# Mutating a nanobody against a gene transfer agent family protein

The starting design was a nanobody (VHH) of 117 residues, and modelling could not settle on how it sat against its target, a gene transfer agent family protein from Sphingomonadaceae. All structures and binding effects here came from computation, not measurement.

Target sequence, possibly a single domain: MHTNPHQSRSAVLENVFVHDGYFRLALRIGELITLQEKTGVGPYVLANRIVHGEWRVTDITETVRLALIGGGMGEQQAYDLVTRAITPGNLMTYAGLAGEALFAAIMGVDDEQPEAIDGEGDEDPFPQTPVD

Starting nanobody: QVQLQESGGGLVQAGGSLRLSCKASGIPVNLPFTTWYRQAPGKERELVALISPSGTIYTVDSVKGRFTISRDNVQNTVYLEMNNLKPEDTAVYYCNAGELLTGENYWGQGTQVTVSS

The predicted pose of the binder on its target:
Amino acid sequence: MHTNPHQSRSAVLENVFVHDGYFRLALRIGELITLQEKTGVGPYVLANRIVHGEWRVTDITETVRLALIGGGMGEQQAYDLVTRAITPGNLMTYAGLAGEALFAAIMGVDDEQPEAIDGEGDEDPFPQTPVD
Amino acid sequence: QVQLQESGGGLVQAGGSLRLSCKASGIPVNLPFTTWYRQAPGKERELVALISPSGTIYTVDSVKGRFTISRDNVQNTVYLEMNNLKPEDTAVYYCNAGELLTGENYWGQGTQVTVSS
């Protein structure tokens, strides 16, 4: 029972590359409620909308911004990072990340795979897989 | 262009195991979320498990600990290993892959899983 205490019910994504750094992403109940208000739908609908390519830009920017906040980043810092990071030309990357953060919050991340990707030939401890 | 083919379904006794495969043919534009859904008679299709482009795995509570999703990027195949099967797992299982930017969605034809007591 040697688990990371930060993986409680809020389901945390650790060491996520965003733009120029590595951050923790988490959507806690407070962030999920705010996201509901901003997107007009519940988190499960939003997650499915995103992963099926039906997202709006604000679905992505707000999910990532709030996930940074839930992971411990200050509100202004999260806003500034998202404004710089998410631009035309890279929306697919952040749509994927938004989907991951939402499903982590909704379903939890399975312990068997959270940081140990079954990539072949990647004995490197930190492949920085989320974005490369 | 991209086609998904499920296989591995069948009839199994409660407590048994099956491994479903979802093989993609063609060249996808982006590495997708690949999702297993199931649909029991008279019910809506429901999500069972998914794997993200980065390899992060998500499983619904009702099958957590019993079902495991995995991906082989060399063979373009996503697996669902189902253990300790129960009669309520009886359903047609579908895989789906969606391209995040284009909104293109690909569905397999489904594979029947029947769990008898």

Residues are numbered sequentially along each chain, not by an antibody scheme. In each round, mutations were made in the best design so far, called the template, and the variant was compared with it.

## Round 1: T56→V

For the T56→V variant, altered in the binder's CDR2 loop, binding was expected to be stronger than the starting design's. It became the template.

The nanobody now took up a defined position, with its V56 against V109 in a target loop. Valine has nearly the shape of threonine but carries a methyl in place of the hydroxyl, which plausibly suited this nonpolar neighbour. There was no reliable earlier structure to show what the threonine had done.

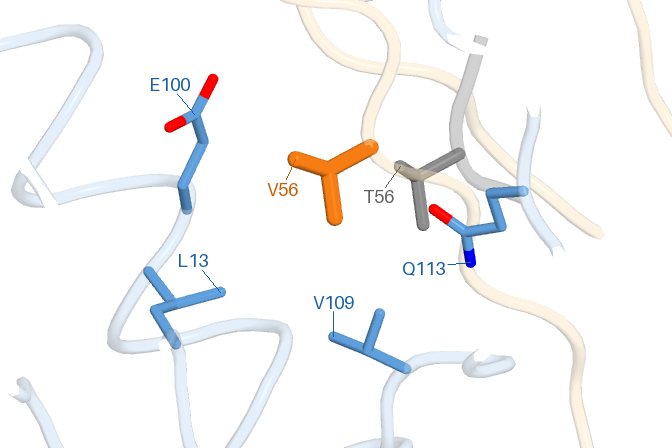
T56→V with target L13, E100, V109 and Q113, showing the old side chain in gray, the new one in orange and target residues in blue. Each close-up shows one of several predicted models, with close polar atoms joined by dashes; only those that persist from model to model count as bonds in the text.

## Round 2: P53→R

For P53→R, also in CDR2, the predicted result was a loss of binding relative to the template, so proline stayed.

The proline had only grazed target E100. Arginine might have paired with that glutamate, but it merely brushed target E100 and I117. The nanobody shifted, bringing its Y58 against target R9, while binder F33 lost its packing on target V51 and G96, and binder L47 came off target M107. Proline restricts the backbone, so it may have helped by holding the loop in shape.

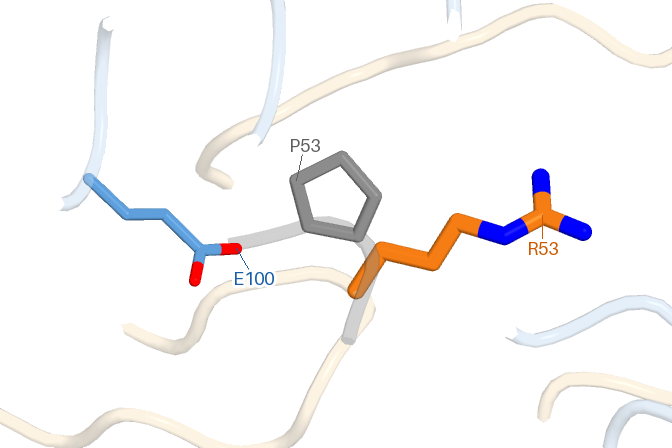
P53→R with target E100.

## Round 3: S52→E

Following S52→E in CDR2, the target was predicted to be bound far worse than by the template. The mutation was dropped.

Binder S52 had rested against target E100 and hydrogen-bonded to it, whereas the variant could not be placed reliably. A longer, negatively charged side chain probably both crowded and repelled that glutamate.

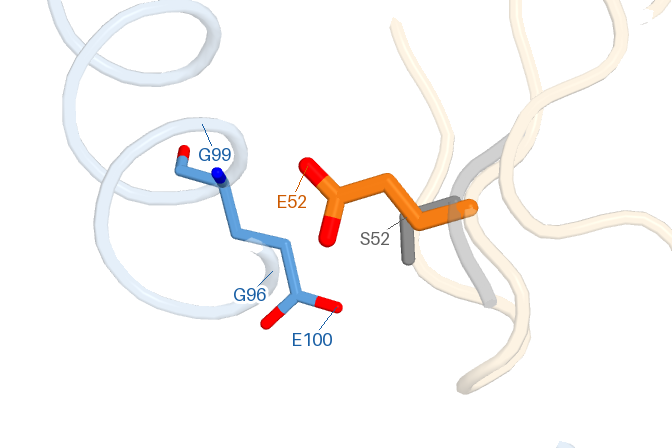
S52→E, overlaid on the template's pose, with target G96, G99 and E100.

## Round 4: S54→Q, E99→Q, L101→F and G103→S

With S54→Q in CDR2 and E99→Q, L101→F and G103→S in CDR3, the nanobody was expected to bind much less strongly. The template was unchanged.

Binder S54 had hydrogen-bonded to target E100, and binder L101 had lain against target M92. The other contacts were faint: binder E99 with target G53, and binder G103 with target H52 and G53. The variant had no dependable binding geometry. A lost hydrogen bond or an ill-fitting aromatic ring could have been responsible, but the mutations were not tested apart.

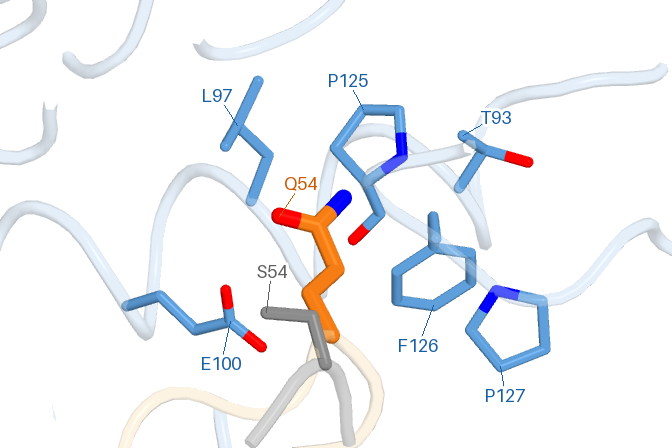
S54→Q with target T93, L97, E100, P125, F126 and P127.

## Round 5: F33→L, Y58→R, G103→R and N105→S

For the variant combining F33→L in CDR1, Y58→R in CDR2, and G103→R and N105→S in CDR3, binding was expected to be far weaker than the template's. None was kept.

Binder F33 had covered target V51, G96, G99 and E100. Binder Y58 had stretched across target E100, F103, A104, M107 and V109, hydrogen-bonding to the backbone of E100. Binder N105 had packed against and hydrogen-bonded to target H52, while binder G103 made only its faint contacts. Afterwards no convincing complex was found. Removing two aromatic rings from a largely nonpolar surface was a likely cause, although the blame could not be assigned to one mutation.

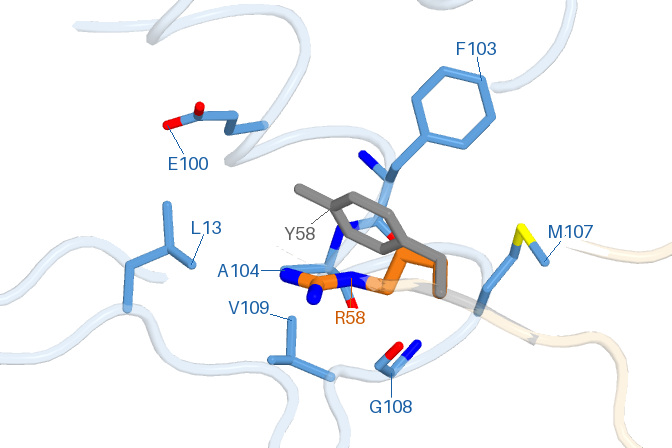
Y58→R, overlaid on the template's pose, with target residues including E100, F103, A104, M107 and V109.

## Round 6: F33→G

For F33→G in CDR1, the computed result was a large loss of binding relative to the template. Phenylalanine was retained.

This single change left the nanobody without a settled position. Target G96 and G99 lay about a turn apart on a helix, and glycines leave an open surface on which a ring can lie. Binder F33 had occupied that surface while also reaching target V51 and E100. Glycine offered nothing to fill the space and may also have loosened the loop.

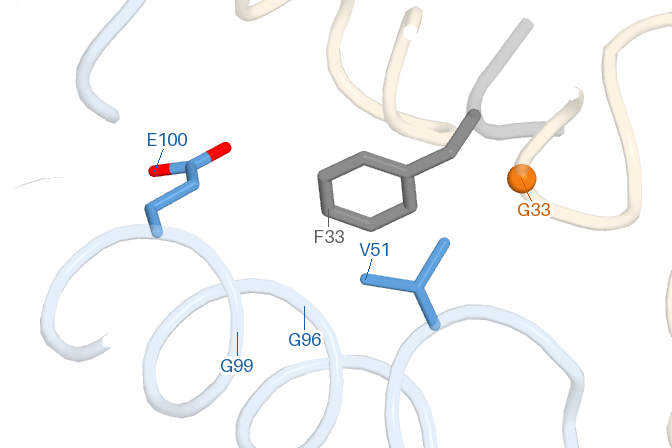
F33→G with target V51, G96, G99 and E100.

## Round 7: L100→V

Following L100→V in CDR3, the target was predicted to be bound far worse than by the template, and leucine stayed.

Binder L100 had nestled against target V51 and M92, but the valine variant gave no trustworthy arrangement. Valine is also hydrophobic, yet it is shorter and branches next to the backbone. Reach and shape therefore seemed to matter, even in a substitution usually considered conservative.

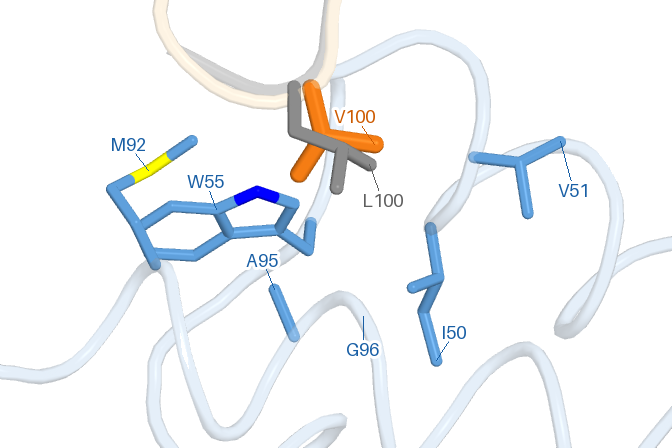
L100→V, overlaid on the template's pose, with target I50, V51, W55, M92, A95 and G96.

## Round 8: Y58→F

With Y58→F in CDR2, the nanobody was expected to bind more strongly. This variant became the template.

Removing the hydroxyl gave up the hydrogen bond to the backbone of target E100, but the ring still lay across target E100, F103, A104, M107 and V109. The nanobody moved, so that its V56 met target E100 and its T59 lost a backbone hydrogen bond to target R9. The ring appeared to be the valuable part. A hydroxyl must shed water on entering an interface, and its hydrogen bond may not have repaid that cost.

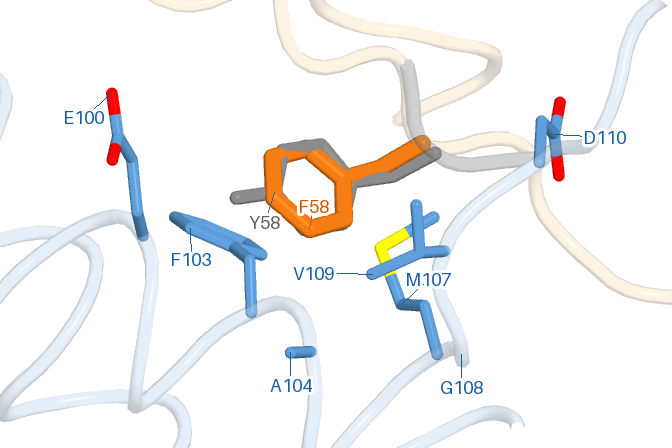
Y58→F with target residues including E100, F103, A104, M107 and V109.

## Round 9: N96→L

For the N96→L variant, altered at the base of CDR3, binding was expected to be about on par with the template's. The template kept its asparagine.

A hydrogen bond to target H52 gave way to packing on the same histidine. As the nanobody shifted, binder L31 replaced binder N30 against target M92, and binder T59 regained its backbone hydrogen bond to target R9. These exchanges apparently balanced out.

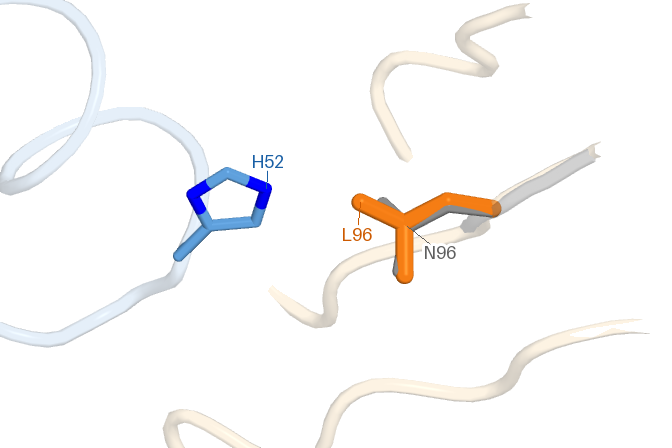
N96→L with target H52, the earlier binder overlaid on the new pose.

## Round 10: N30→S, I57→S, G103→S and N105→Q

For N30→S in CDR1, I57→S in CDR2, and G103→S and N105→Q in CDR3, the predicted result was a gain in binding over the template. All four were carried forward.

Binder position 57 kept its backbone-to-backbone hydrogen bond with target D110, and serine added a side-chain hydrogen bond where isoleucine had only packed. The backbone of binder F58 also gained a bond to that aspartate. Binder Q105 still packed on target H52, now hydrogen-bonding to its side chain instead of its backbone. The serines at binder positions 30 and 103 made no lasting contact, giving up the packing on target M92 and the light touch on target H52 and G53, respectively. Better pairing with target D110 was a reasonable explanation, though no mutation was isolated.

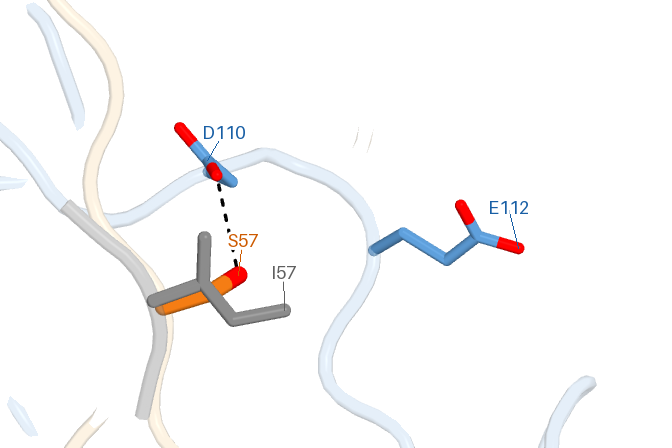
I57→S with target D110 and E112.

## Round 11: S52→R and S57→F

Following S52→R and S57→F, both in CDR2, the target was predicted to be bound far worse than by the template. Both serines stayed.

Binder S52 had hydrogen-bonded to target E100, and binder S57 to target D110. With both replaced, the nanobody found no clear seat. Arginine complements glutamate in charge but may have been too large for the space, while phenylalanine's side chain could not hydrogen-bond to the aspartate. Either or both could have caused the loss.

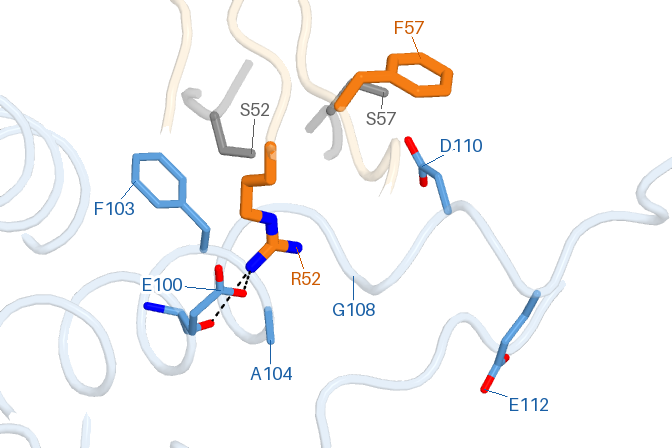
S57→F and S52→R with target E100, F103, A104, G108, D110 and E112.

## Round 12: L50→E and S57→Y

With L50→E and S57→Y in CDR2, the nanobody was expected to bind much less strongly. The template stood.

Binder L50 had leaned on target F103 and M107, and binder S57 had held target D110. The variant's placement was uncertain. Burying a carboxylate against nonpolar residues is usually costly, and tyrosine's hydroxyl sits much farther from the backbone than serine's, so either mutation might have hurt.

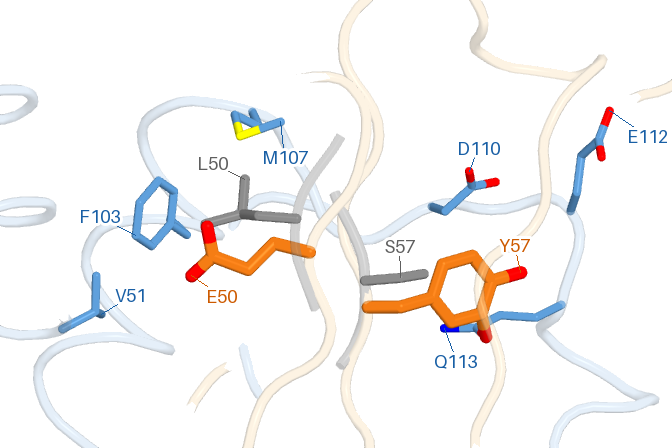
S57→Y and L50→E with target V51, F103, M107, D110, E112 and Q113.

## Round 13: P32→L and S54→R

For the variant with P32→L in CDR1 and S54→R in CDR2, binding was expected to be stronger than the template's. Both mutations were adopted.

Where serine had hydrogen-bonded to target E100, binder R54 formed a salt bridge with it and also lay against target L97. Arginine can do both because its charged tip follows a nonpolar stem. Binder position 32 had no persistent target contact before or after, and binder T59 lost its packing on target D110. The contacts pointed to the arginine, but an effect of P32→L on loop shape could not be excluded.

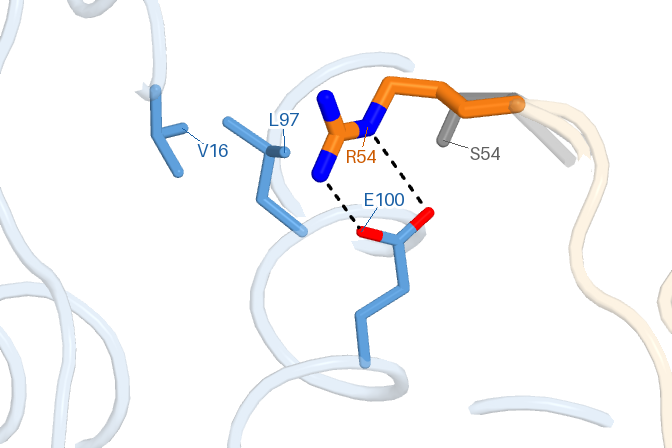
S54→R with target V16, L97 and E100.

## Round 14: E104→L

For E104→L in CDR3, the computed result was approximate parity in binding with the template. The mutation was not kept.

Glutamate and leucine each only skimmed target H52. With so little contact, even a switch from charged to nonpolar presumably had little to act on.

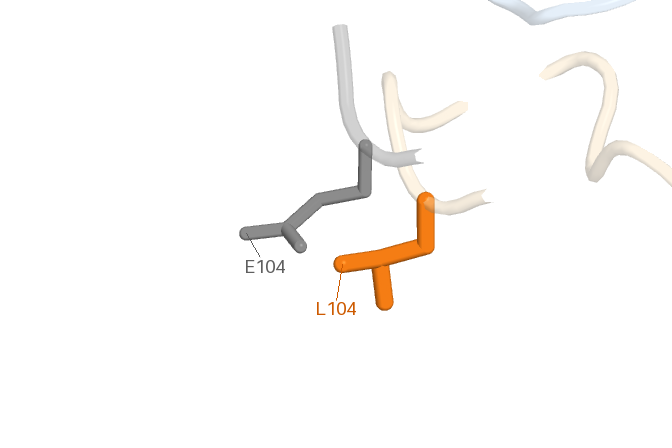
E104→L, with no target residue near enough to be drawn.

## Round 15: S52→D and F58→R

Following S52→D and F58→R in CDR2, the target was predicted to be bound far worse than by the template. Neither was carried forward.

No reliable complex emerged. Aspartate put a negative charge where serine had bonded to target E100, and arginine replaced the ring spanning target E100, F103, A104, M107 and V109. Their effects could not be separated, but both echoed earlier predicted losses involving these binder positions.

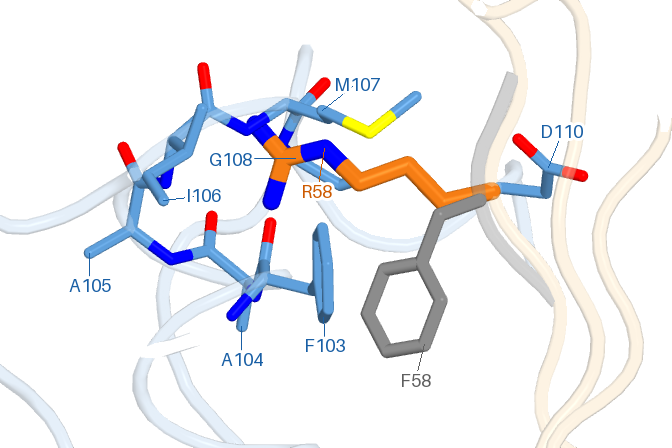
F58→R, overlaid on the template's pose, with target residues including F103, A104, M107 and D110.

## The best design

The best design was the template from round 13, carrying N30→S, P32→L, S54→R, T56→V, I57→S, Y58→F, G103→S and N105→Q. It was predicted to bind far better than the starting nanobody, and its interface was modelled with confidence.

Final sequence: QVQLQESGGGLVQAGGSLRLSCKASGIPVSLLFTTWYRQAPGKERELVALISPRGVSFTVDSVKGRFTISRDNVQNTVYLEMNNLKPEDTAVYYCNAGELLTSEQYWGQGTQVTVSS

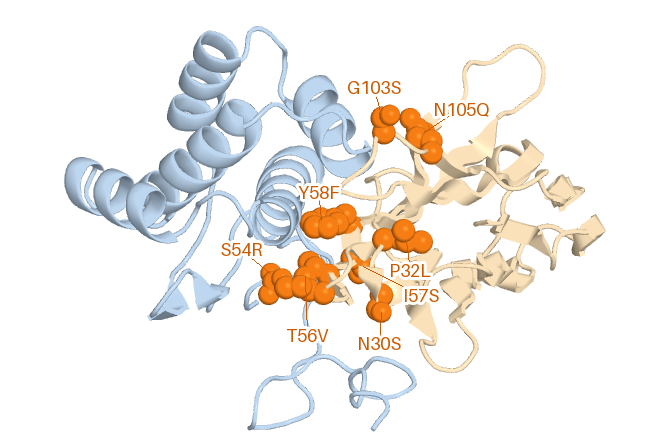
The whole final complex, with the target pale blue, the binder pale orange and side chains that differ from the start as orange spheres.

## What this target wants from a binder

The predictions favored well-fitted nonpolar side chains over the target's helices. Binder F33 covered target V51, G96 and G99, binder F58 and L50 shared target F103 and M107, and binder L100 and L101 reached target V51, A95 and M92 between them. Phenylalanine was preferred to tyrosine at binder position 58, and valine to threonine at 56. The binder's framework also took part, with L47 and V60 on target M107 and D61 salt-bridged to target R9.

Around that core, the favored designs supplied polar partners. Target E100 was met by a small hydrogen-bonding serine at binder position 52 and a long, positive arginine at 54. Target D110 was held by binder S57 and T59, and target H52 by binder N96 and Q105, although leucine served about as well at 96.

The predictions argued against stripping the ring from binder position 33, shortening its L100 to valine, exchanging its P53 for arginine, or putting glutamate at 52. With less certainty, because these mutations came in combinations, they also disfavored other charged residues at 52, an acid at 50, bulky aromatics at 57 and arginine at 58.